Nanobody mutations against a Lactococcus phage repressor

Target, a phage transcription repressor from Lactococcus: MDTQEHRAIIAANIKKYLQMSGIKQKDFASKIGIVPSTLSDYLNMRITPSQGVIQKMADILGVEKSDIDTTYKNKLSLNLDRLIDEALFYKKEIIEEKDREFFKKTLDAYFHSKNKN

Starting nanobody, numbered sequentially along the chain: QVQLQESGGGLVQAGGSLRLSCAASGTISSIRAMGWYRQAPGKQREWVAGIYRDGSTDYADFVKGRFTISRDNAKNTVFLQMNSLKPEDTAVYYCNRGGYAPNLKNRPWGKGTQVTVSS

This is the structural model for those sequences.
């Protein structure tokens, strides 16, 4: 995922939660502890908010950090974990607990390698 | 899911004090940033105070100096100490996730706890 795609995801989620809450941008910036122009830069994808800023946004709004930056919401992995835990068959093969553990460990290793710095 | 139960309200005379409690169940991250809100009859719900993950607090202008928000993480509980109460503080008080999120839609609210301040 390139930088502009990442910024677009964050900006879209911030806009969504501001619209849902009715909090004005000026007030949101004040609660974060930034100037309004910095918030405008986030919303216009000119800069990427730091982890600390994203956490403060989430805390103000009462959502998770992964709701704002959905790249941290391991959404696919969470869904896959549940699907793997609920899986009984693959084709006609019975899926046992040792198979589920292997699949989850394999996915963890893959995504760790993929997300390496 | 976070479940919230407000308590500690009651009838008190002007100048009196009350301590509200908000018991939360759910993940620890869900209770680290919390707010108190209130709604008087015929009025919109309004933000009263917030407490954030780092322990910092913020207050609406109309309650500054009189109310103190605090948290006990071991008990998953947030408190609102209300001193020098005035008749205009009469409202149902609610807690919820978010240090400043009075109108966030699609979020369950508890039943609240009634605070009534007589003159």
């Amino acid at each position: 995922m390139d930088t502009q795609e990442h910024r677009a995801i964050i900006a879209a989620n911030i806009k969504k939660y501001l619209q849902m809450s009715g909090i004005k941008q000026k007030d949101f910036a004040s609660k974060i502890g930034i100037v309004p122009s910095t918030l405008s830069d986030y919303l216009n994808m000119r800069i990427t908010p730091s982890q600390g800023v994203i956490q403060k946004m989430a805390d103000i709004l009462g959502v998770e950090k992964s709701d704002i930056d959905t790249t941290y919401k391991n959404k696919l992995s969470l869904n896959l974990d549940r699907l793997i835990d609920e899986a009984l068959f693959y084709k006609k093969e019975i899926i046992e607990e040792k198979d589920r553990e292997f699949f989850k460990k394999t996915l963890d290793a893959y995504f760790h390698s993929k997300n390496k710095n | 899911q976070v479940q919230l139960q407000e308590s500690g309200g009651g009838l008190v005379q002007a100048g009196g004090s009350l301590r509200l409690s908000c018991a939360a169940s759910g993940t620890i991250s869900s209770i680290r940033a919390m707010g108190w809100y209130r709604q008087a009859p015929g009025k919109q719900r309004e933000w009263v105070a917030g407490i954030y993950r780092d322990g910092s607090t913020d207050y609406a202008d109309f309650v500054k100096g009189r109310f103190t928000i605090s948290r006990d993480n071991a008990k998953n509980t947030v408190f609102l100490q209300m001193n020098s109460l005035k008749p205009e503080d009469t409202a149902v008080y609610y807690c919820n996730r978010g240090g400043y999120a009075p109108n966030l839609k699609n979020r369950p609210w508890g039943k609240g706890t009634q605070v009534t301040v007589s003159s």

All structures and binding outcomes here are computed predictions, not measurements.

Round 1. Does binding go up, down or stay flat after mutating the nanobody's tyrosine 52 to glutamate and tyrosine 100 to phenylalanine? Prediction: Far down. Tyr52, in CDR2, rests against target Lys56, Asp59 and Ile60. Tyr100, in CDR3, lies on target Ile23 and Lys31 and shares a backbone hydrogen bond with Ile60. The variant has no reliable pose, perhaps because glutamate brings negative charge near Asp59, though the two effects cannot be separated.

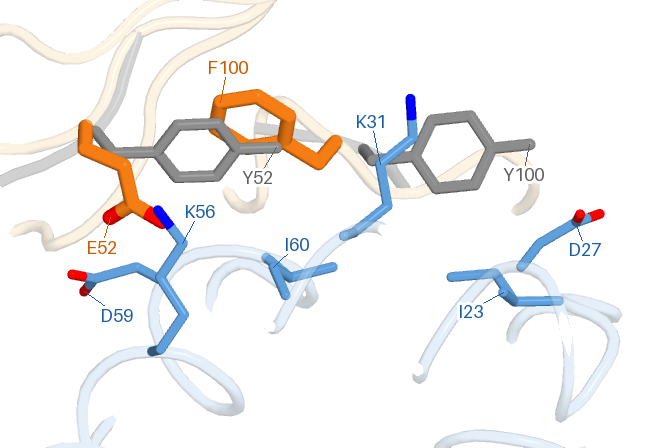
Tyrosine 52 to glutamate and tyrosine 100 to phenylalanine, overlaid on the earlier pose near target Lys31, Asp59 and Ile60, with old side chains gray, new ones orange and target residues blue. These views use one predicted model apiece and draw its polar contacts as dashes; some don't hold up in repeat predictions, and the text doesn't count them.

Round 2. What is the net effect of mutating glycine 99 to asparagine and tyrosine 100 to leucine? Prediction: A large loss in binding, with no dependable pose. These CDR3 residues bond through their backbones to the helix end at target Asp59 and Ile60. A polar side chain at 99 or the missing ring at 100 could unsettle that fit.

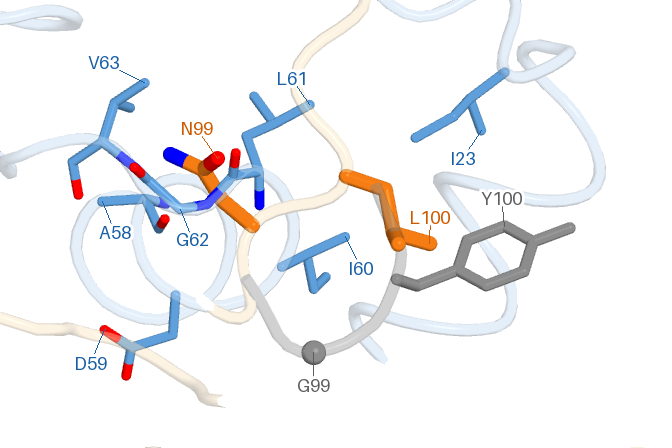
Glycine 99 to asparagine and tyrosine 100 to leucine, overlaid on the earlier pose near target Ile23, Asp59 and Ile60.

Round 3. If we mutate serine 29 to leucine and glycine 99 to aspartate, do we lose affinity? Prediction: Yes, it falls steeply, and the model cannot place the nanobody with confidence. Ser29, in CDR1, has no lasting target contact, so suspicion falls on Asp99, whose charge would sit near target Asp59.

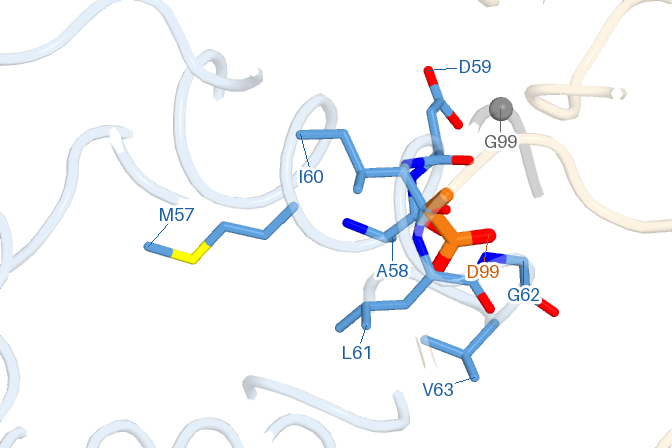
Glycine 99 to aspartate, overlaid on the earlier pose near target Asp59 and Ile60.

Round 4. Is mutating alanine 33 to glycine and arginine 53 to threonine neutral for binding? Prediction: No, it is beneficial. In CDR1, Ala33 leans on target Asp59, whereas Gly33 offers it a backbone hydrogen bond. In CDR2, Thr53 keeps arginine's contact with target Gln55 and replaces its salt bridge to Asp59 with backbone and side-chain hydrogen bonds. Nanobody Asp54 gains a salt bridge and Ser56 a hydrogen bond, both to target Lys56, although Leu104 leaves target Met20. The smaller pair may let the loops settle closer. Both mutations enter the working design.

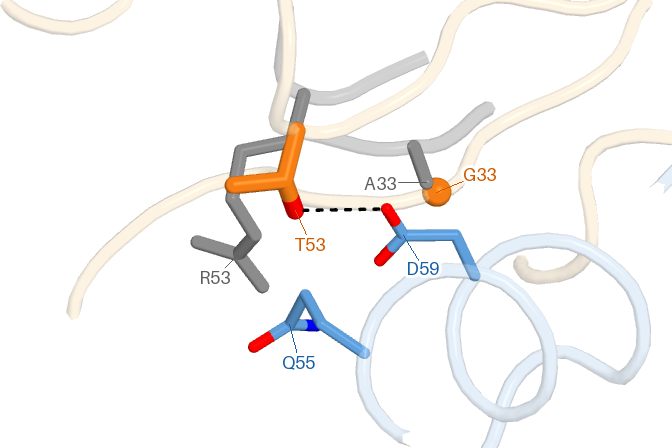
Alanine 33 to glycine and arginine 53 to threonine, with target Gln55 and Asp59.

Round 5. Does the tyrosine 52 to glutamate variant lose affinity for the target? Prediction: Yes, a great deal, and no credible pose remains. This time the mutation stands alone. It removes the ring covering target Lys56, Asp59 and Ile60, and a carboxylate probably suits neither the acidic Asp59 nor the hydrophobic Ile60.

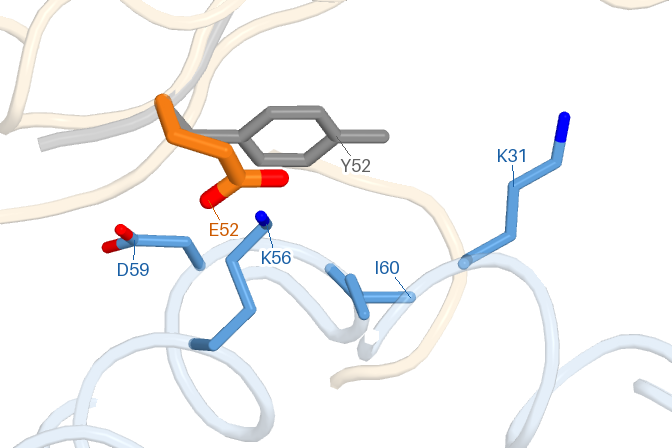
Tyrosine 52 to glutamate, overlaid on the earlier pose near target Lys56, Asp59 and Ile60.

Round 6. With glycine 33 to alanine and tyrosine 100 to serine, does the nanobody bind less or more avidly than the working design? Prediction: Much less avidly. Ala33 touches target Asp59 but loses glycine's hydrogen bond to it. Ser100 still meets target Lys31, but gives up Ile23 and the backbone bond to Ile60. Both mutations remove interactions, so either may contribute.

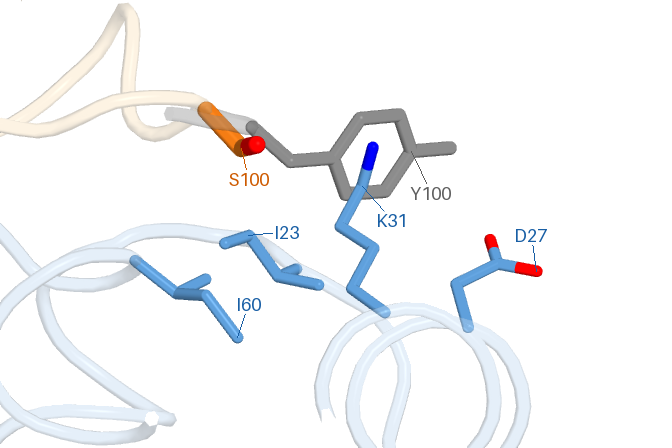
Tyrosine 100 to serine, with target Ile23, Lys31 and Ile60.

Round 7. Up, down or flat: binding after threonine 53 to asparagine and aspartate 54 to glutamate? Prediction: Sharply down, with an uncertain pose. Thr53 hydrogen-bonds to target Asp59, and Asp54 pairs with target Lys56. The replacements keep polarity and charge, which suggests that shape or reach matters in this part of CDR2.

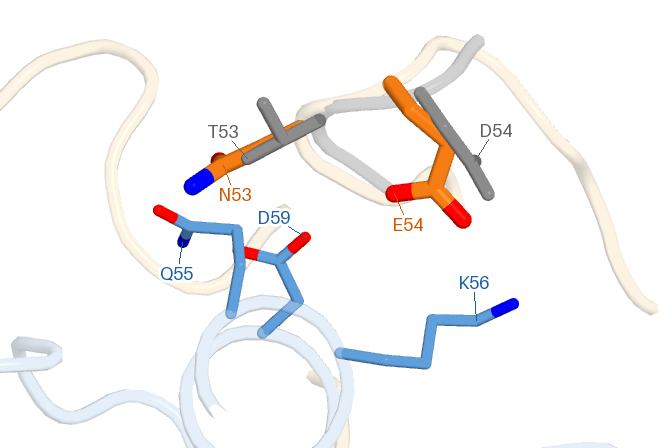
Threonine 53 to asparagine and aspartate 54 to glutamate, overlaid on the earlier pose near target Gln55, Lys56 and Asp59.

Round 8. What is the net effect of mutating serine 56 to threonine and arginine 97 to glycine? Prediction: A heavy loss in binding, without a trustworthy pose. Nanobody Ser56 hydrogen-bonds to target Lys56, while Arg97, in CDR3, lies against target Gly62 and forms a salt bridge with Glu64. Threonine keeps a hydroxyl, so removing the arginine seems the likelier cause.

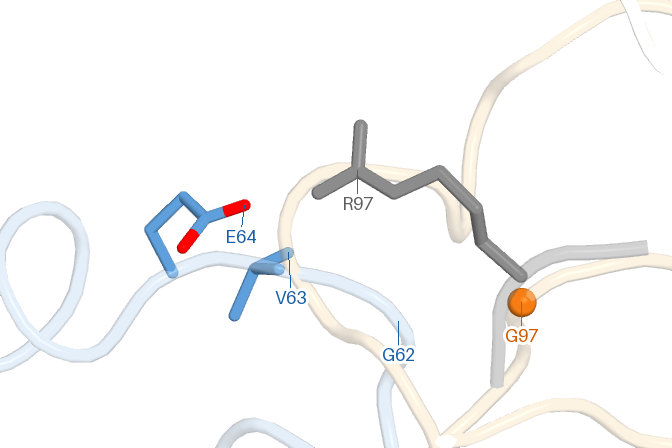
Arginine 97 to glycine, overlaid on the earlier pose near target Gly62 and Glu64.

Round 9. If we mutate isoleucine 28 to leucine and serine 56 to arginine, do we lose affinity? Prediction: Yes, it drops substantially, and the placement becomes unreliable. Ile28, in CDR1, makes no regular target contact. Arginine at nanobody position 56 would put a long, positive side chain where serine bonds to target Lys56, so repulsion or crowding is plausible.

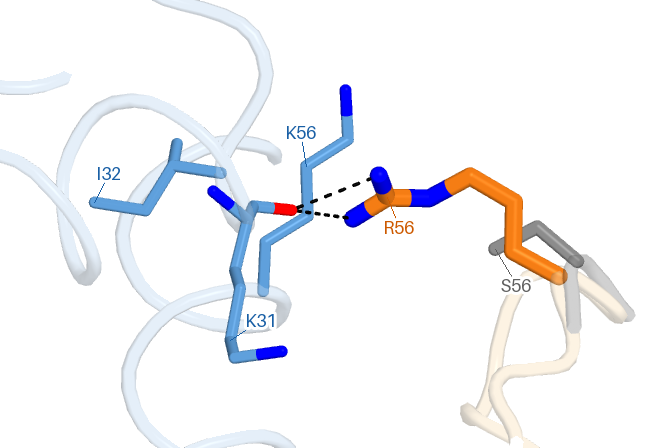
Serine 56 to arginine, with target Lys31, Ile32 and Lys56.

Round 10. Is mutating glycine 33 to lysine and glycine 99 to lysine neutral for binding? Prediction: No, it is highly detrimental, and no convincing pose emerges. Both glycines bond to target Asp59 through their backbones. Lysine might seem a natural partner for that acid, but these close approaches may not accommodate long, charged side chains.

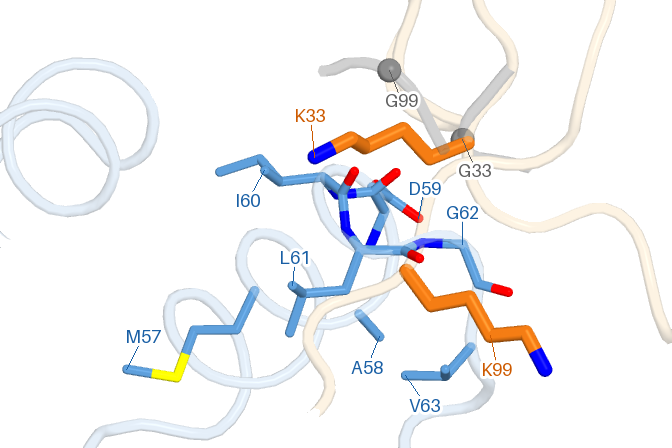
Glycines 33 and 99 to lysine, overlaid on the earlier pose near target Asp59 and Ile60.

Round 11. Does the lysine 105 to tryptophan variant lose affinity? Prediction: No, affinity is about the same. Lys105, in CDR3, has no consistent target contact, whereas tryptophan lies across target Tyr17, Met20, Ser21 and Val63. Nanobody Pro102 reaches target Ile23, and Asn103 takes over from Leu104 at target Ser21. The added contacts do not explain the flat result, and the working design keeps Lys105.

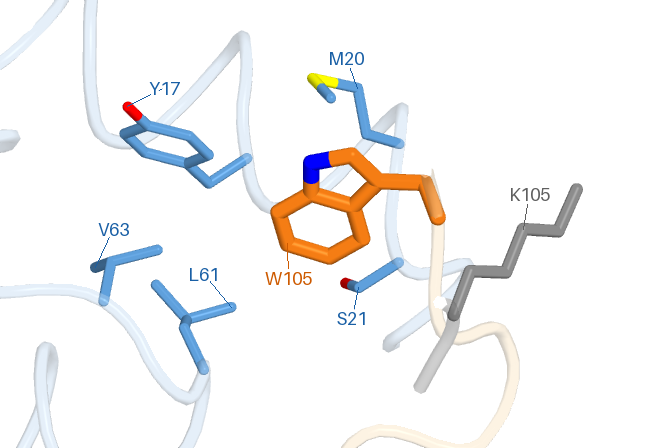
Lysine 105 to tryptophan, with target Tyr17, Met20, Ser21 and Val63.

Round 12. With tyrosine 52 to phenylalanine and glycine 99 to leucine, is binding less or more avid? Prediction: More avid. Phe52 keeps the ring's contacts with target Lys56, Asp59 and Ile60. Leu99 preserves the backbone bonds to Asp59 and Ile60 and adds side-chain packing against both. Nanobody Ser56 loses its bond to target Lys56, and Tyr100 leaves target Ile23. More nonpolar cover over Ile60 may outweigh those losses, though neither mutation is tested alone. Both join the working design.

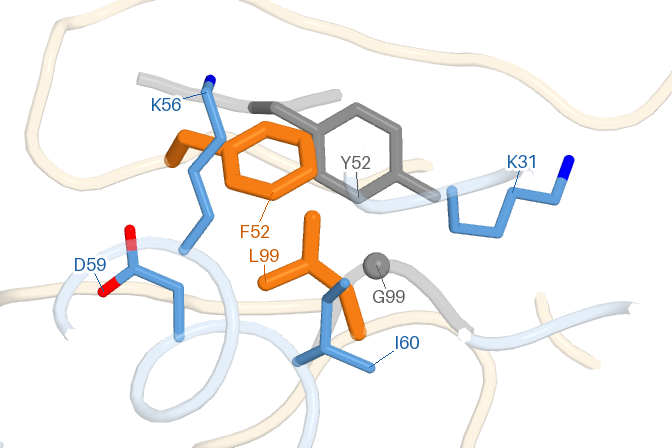
Tyrosine 52 to phenylalanine and glycine 99 to leucine, with target Lys56, Asp59 and Ile60.

Round 13. Up, down or flat: binding after threonine 53 to arginine and leucine 99 to glutamate? Prediction: Far down, with no settled pose. Thr53 now hydrogen-bonds to target Gln55 and Asp59, and Leu99 covers Asp59 and Ile60. The starting design accommodates Arg53, so the new negative charge near Asp59 is the stronger suspect.

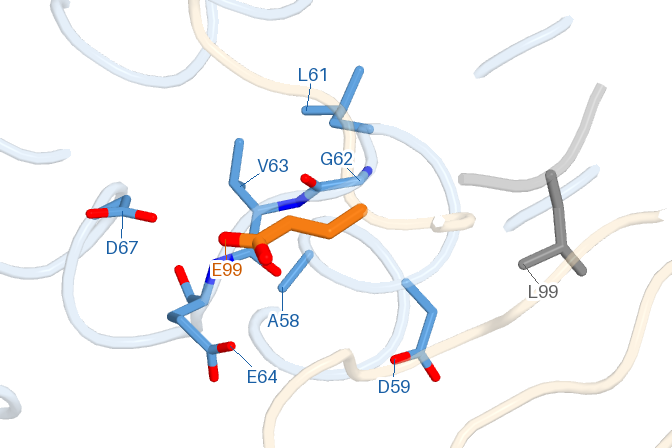
Leucine 99 to glutamate, overlaid on the earlier pose near target Asp59, Leu61 and Gly62.

Round 14. What is the net effect of mutating aspartate 58 to lysine and glycine 98 to arginine? Prediction: A large loss in binding, leaving the pose in doubt. In CDR2, lysine reverses the charge that pairs with target Lys31. In CDR3, Gly98 only grazes the target from Asp59 to Gly62, where arginine may not fit.

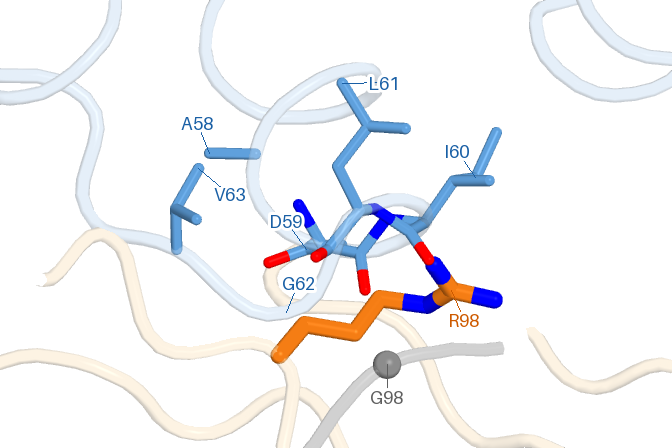
Glycine 98 to arginine, overlaid on the earlier pose near target Asp59 through Gly62.

Round 15. If we mutate glycine 98 to tyrosine, do we lose affinity? Prediction: Yes, it falls markedly. Tyr98 takes Arg97's place against target Gly62, and nanobody Arg107 gains a hydrogen bond there. However, Leu99 loses its backbone bond to target Ile60, and Leu104 leaves target Ser21. Glycine's light contact may reflect a tight space in which bulk displaces the loop.

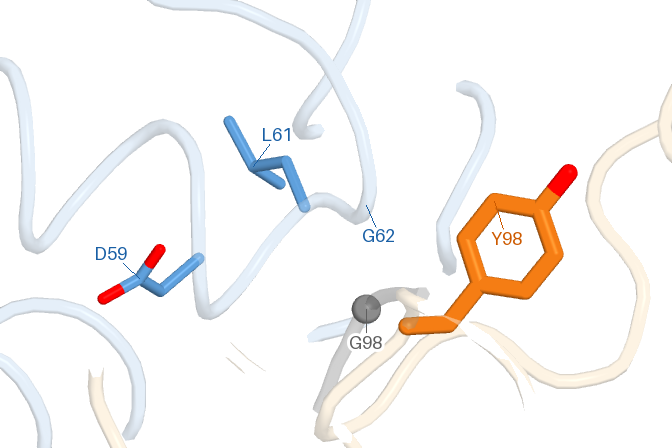
Glycine 98 to tyrosine, with the old nanobody overlaid on the new pose near target Asp59, Leu61 and Gly62.

Round 16. Is leucine 104 to phenylalanine neutral for binding? Prediction: No, it is beneficial. Leu104, in CDR3, touches only target Ser21, while Phe104 also reaches Met20, whose flexible side chain is a good partner for an aromatic ring. Nanobody Lys105 now rests on Met20 and bonds to its backbone, and Arg107 bonds to the backbone of target Leu61. The ring seems to seat this whole stretch, and the working design adopts it.

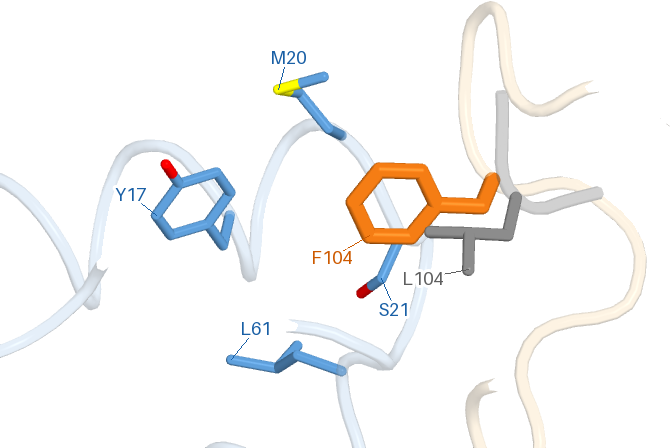
Leucine 104 to phenylalanine, with the old nanobody overlaid on the new pose near target Met20, Ser21 and Leu61.

Round 17. Does the glycine 98 to arginine variant lose affinity? Prediction: Yes, severely, and no reliable placement is found. Arginine alone is enough to do this where glycine skims target Asp59 through Gly62. Since tyrosine also fares badly here, size is the likely common problem.

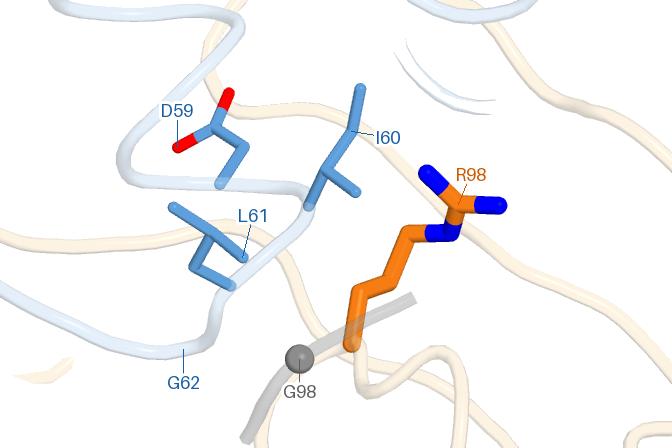
Glycine 98 to arginine, overlaid on the earlier pose near target Asp59, Ile60, Leu61 and Gly62.

Round 18. With phenylalanine 104 to threonine and lysine 105 to leucine, is binding less or more avid? Prediction: Less avid. Thr104 touches target Tyr17 and bonds to the Leu61 backbone, while Leu105 meets target Tyr17 and Val63. The pair abandons Met20 and Ser21, and nanobody Arg107 lets go of Leu61 and stops resting on Gly62. The new contacts apparently do not make up for the old.

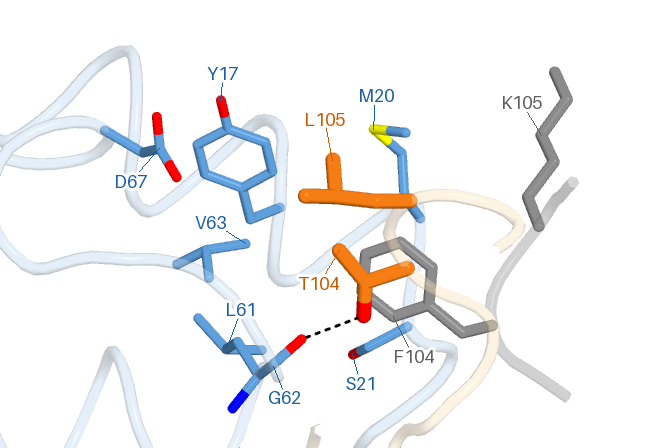
Phenylalanine 104 to threonine and lysine 105 to leucine, with target Tyr17, Met20, Ser21 and Val63.

Round 19. Up, down or flat: binding after leucine 99 to arginine? Prediction: Steeply down, with no dependable pose. Leu99 both bonds to and covers target Asp59 and Ile60. Every variant with a polar or charged side chain here fares badly, suggesting a sheltered site, though only arginine is tested alone.

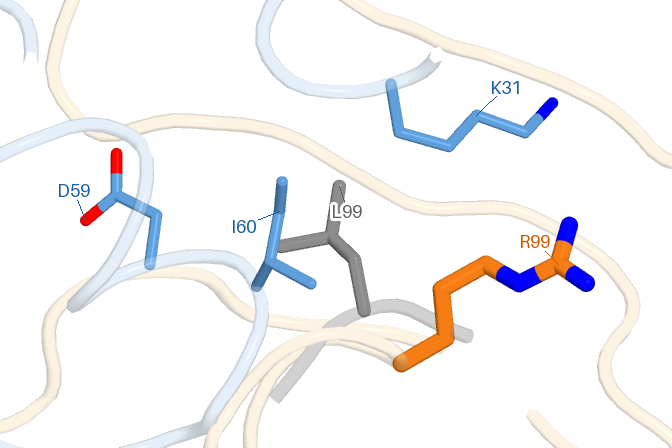
Leucine 99 to arginine, overlaid on the earlier pose near target Lys31, Asp59 and Ile60.

The best design comes from round 16 and carries Gly33, Phe52, Thr53, Leu99 and Phe104. It has a confidently modelled interface and is predicted to bind far better than the start.

Final nanobody: QVQLQESGGGLVQAGGSLRLSCAASGTISSIRGMGWYRQAPGKQREWVAGIFTDGSTDYADFVKGRFTISRDNAKNTVFLQMNSLKPEDTAVYYCNRGLYAPNFKNRPWGKGTQVTVSS

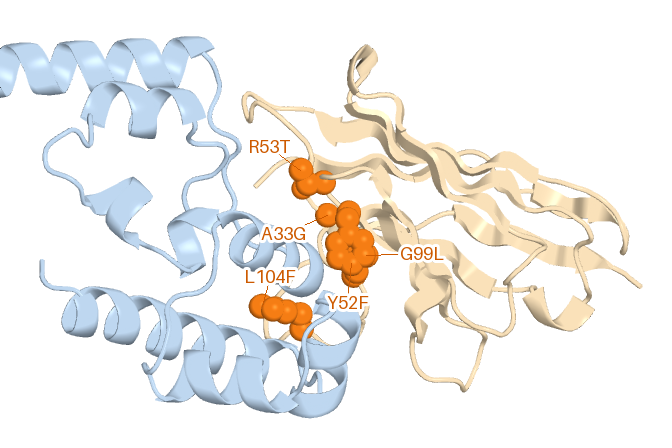
The final complex, with the target pale blue, the nanobody pale orange and the side chains that differ from the start as orange spheres.

The predictions favor a close fit around target Asp59 and Ile60. Nanobody Gly33 and Thr53 supply hydrogen bonds to Asp59, Phe52 and Leu99 give nonpolar cover, and the backbone at 99 bonds to both target residues. Around this center, they favor aspartates at 54 and 58 facing target Lys56 and Lys31, Tyr100 against target Lys31 and Ile60, and arginines at 97 and 107 beside target Gly62. Phe104 extends the interface to target Met20 and Ser21.

The predictions disfavor glutamate at nanobody position 52, bulk at 98 and charge at 99. Less certainly, because the evidence comes from paired mutations, they also disfavor positive charge facing the target's lysines and small replacements for Arg97, Tyr100 or Phe104.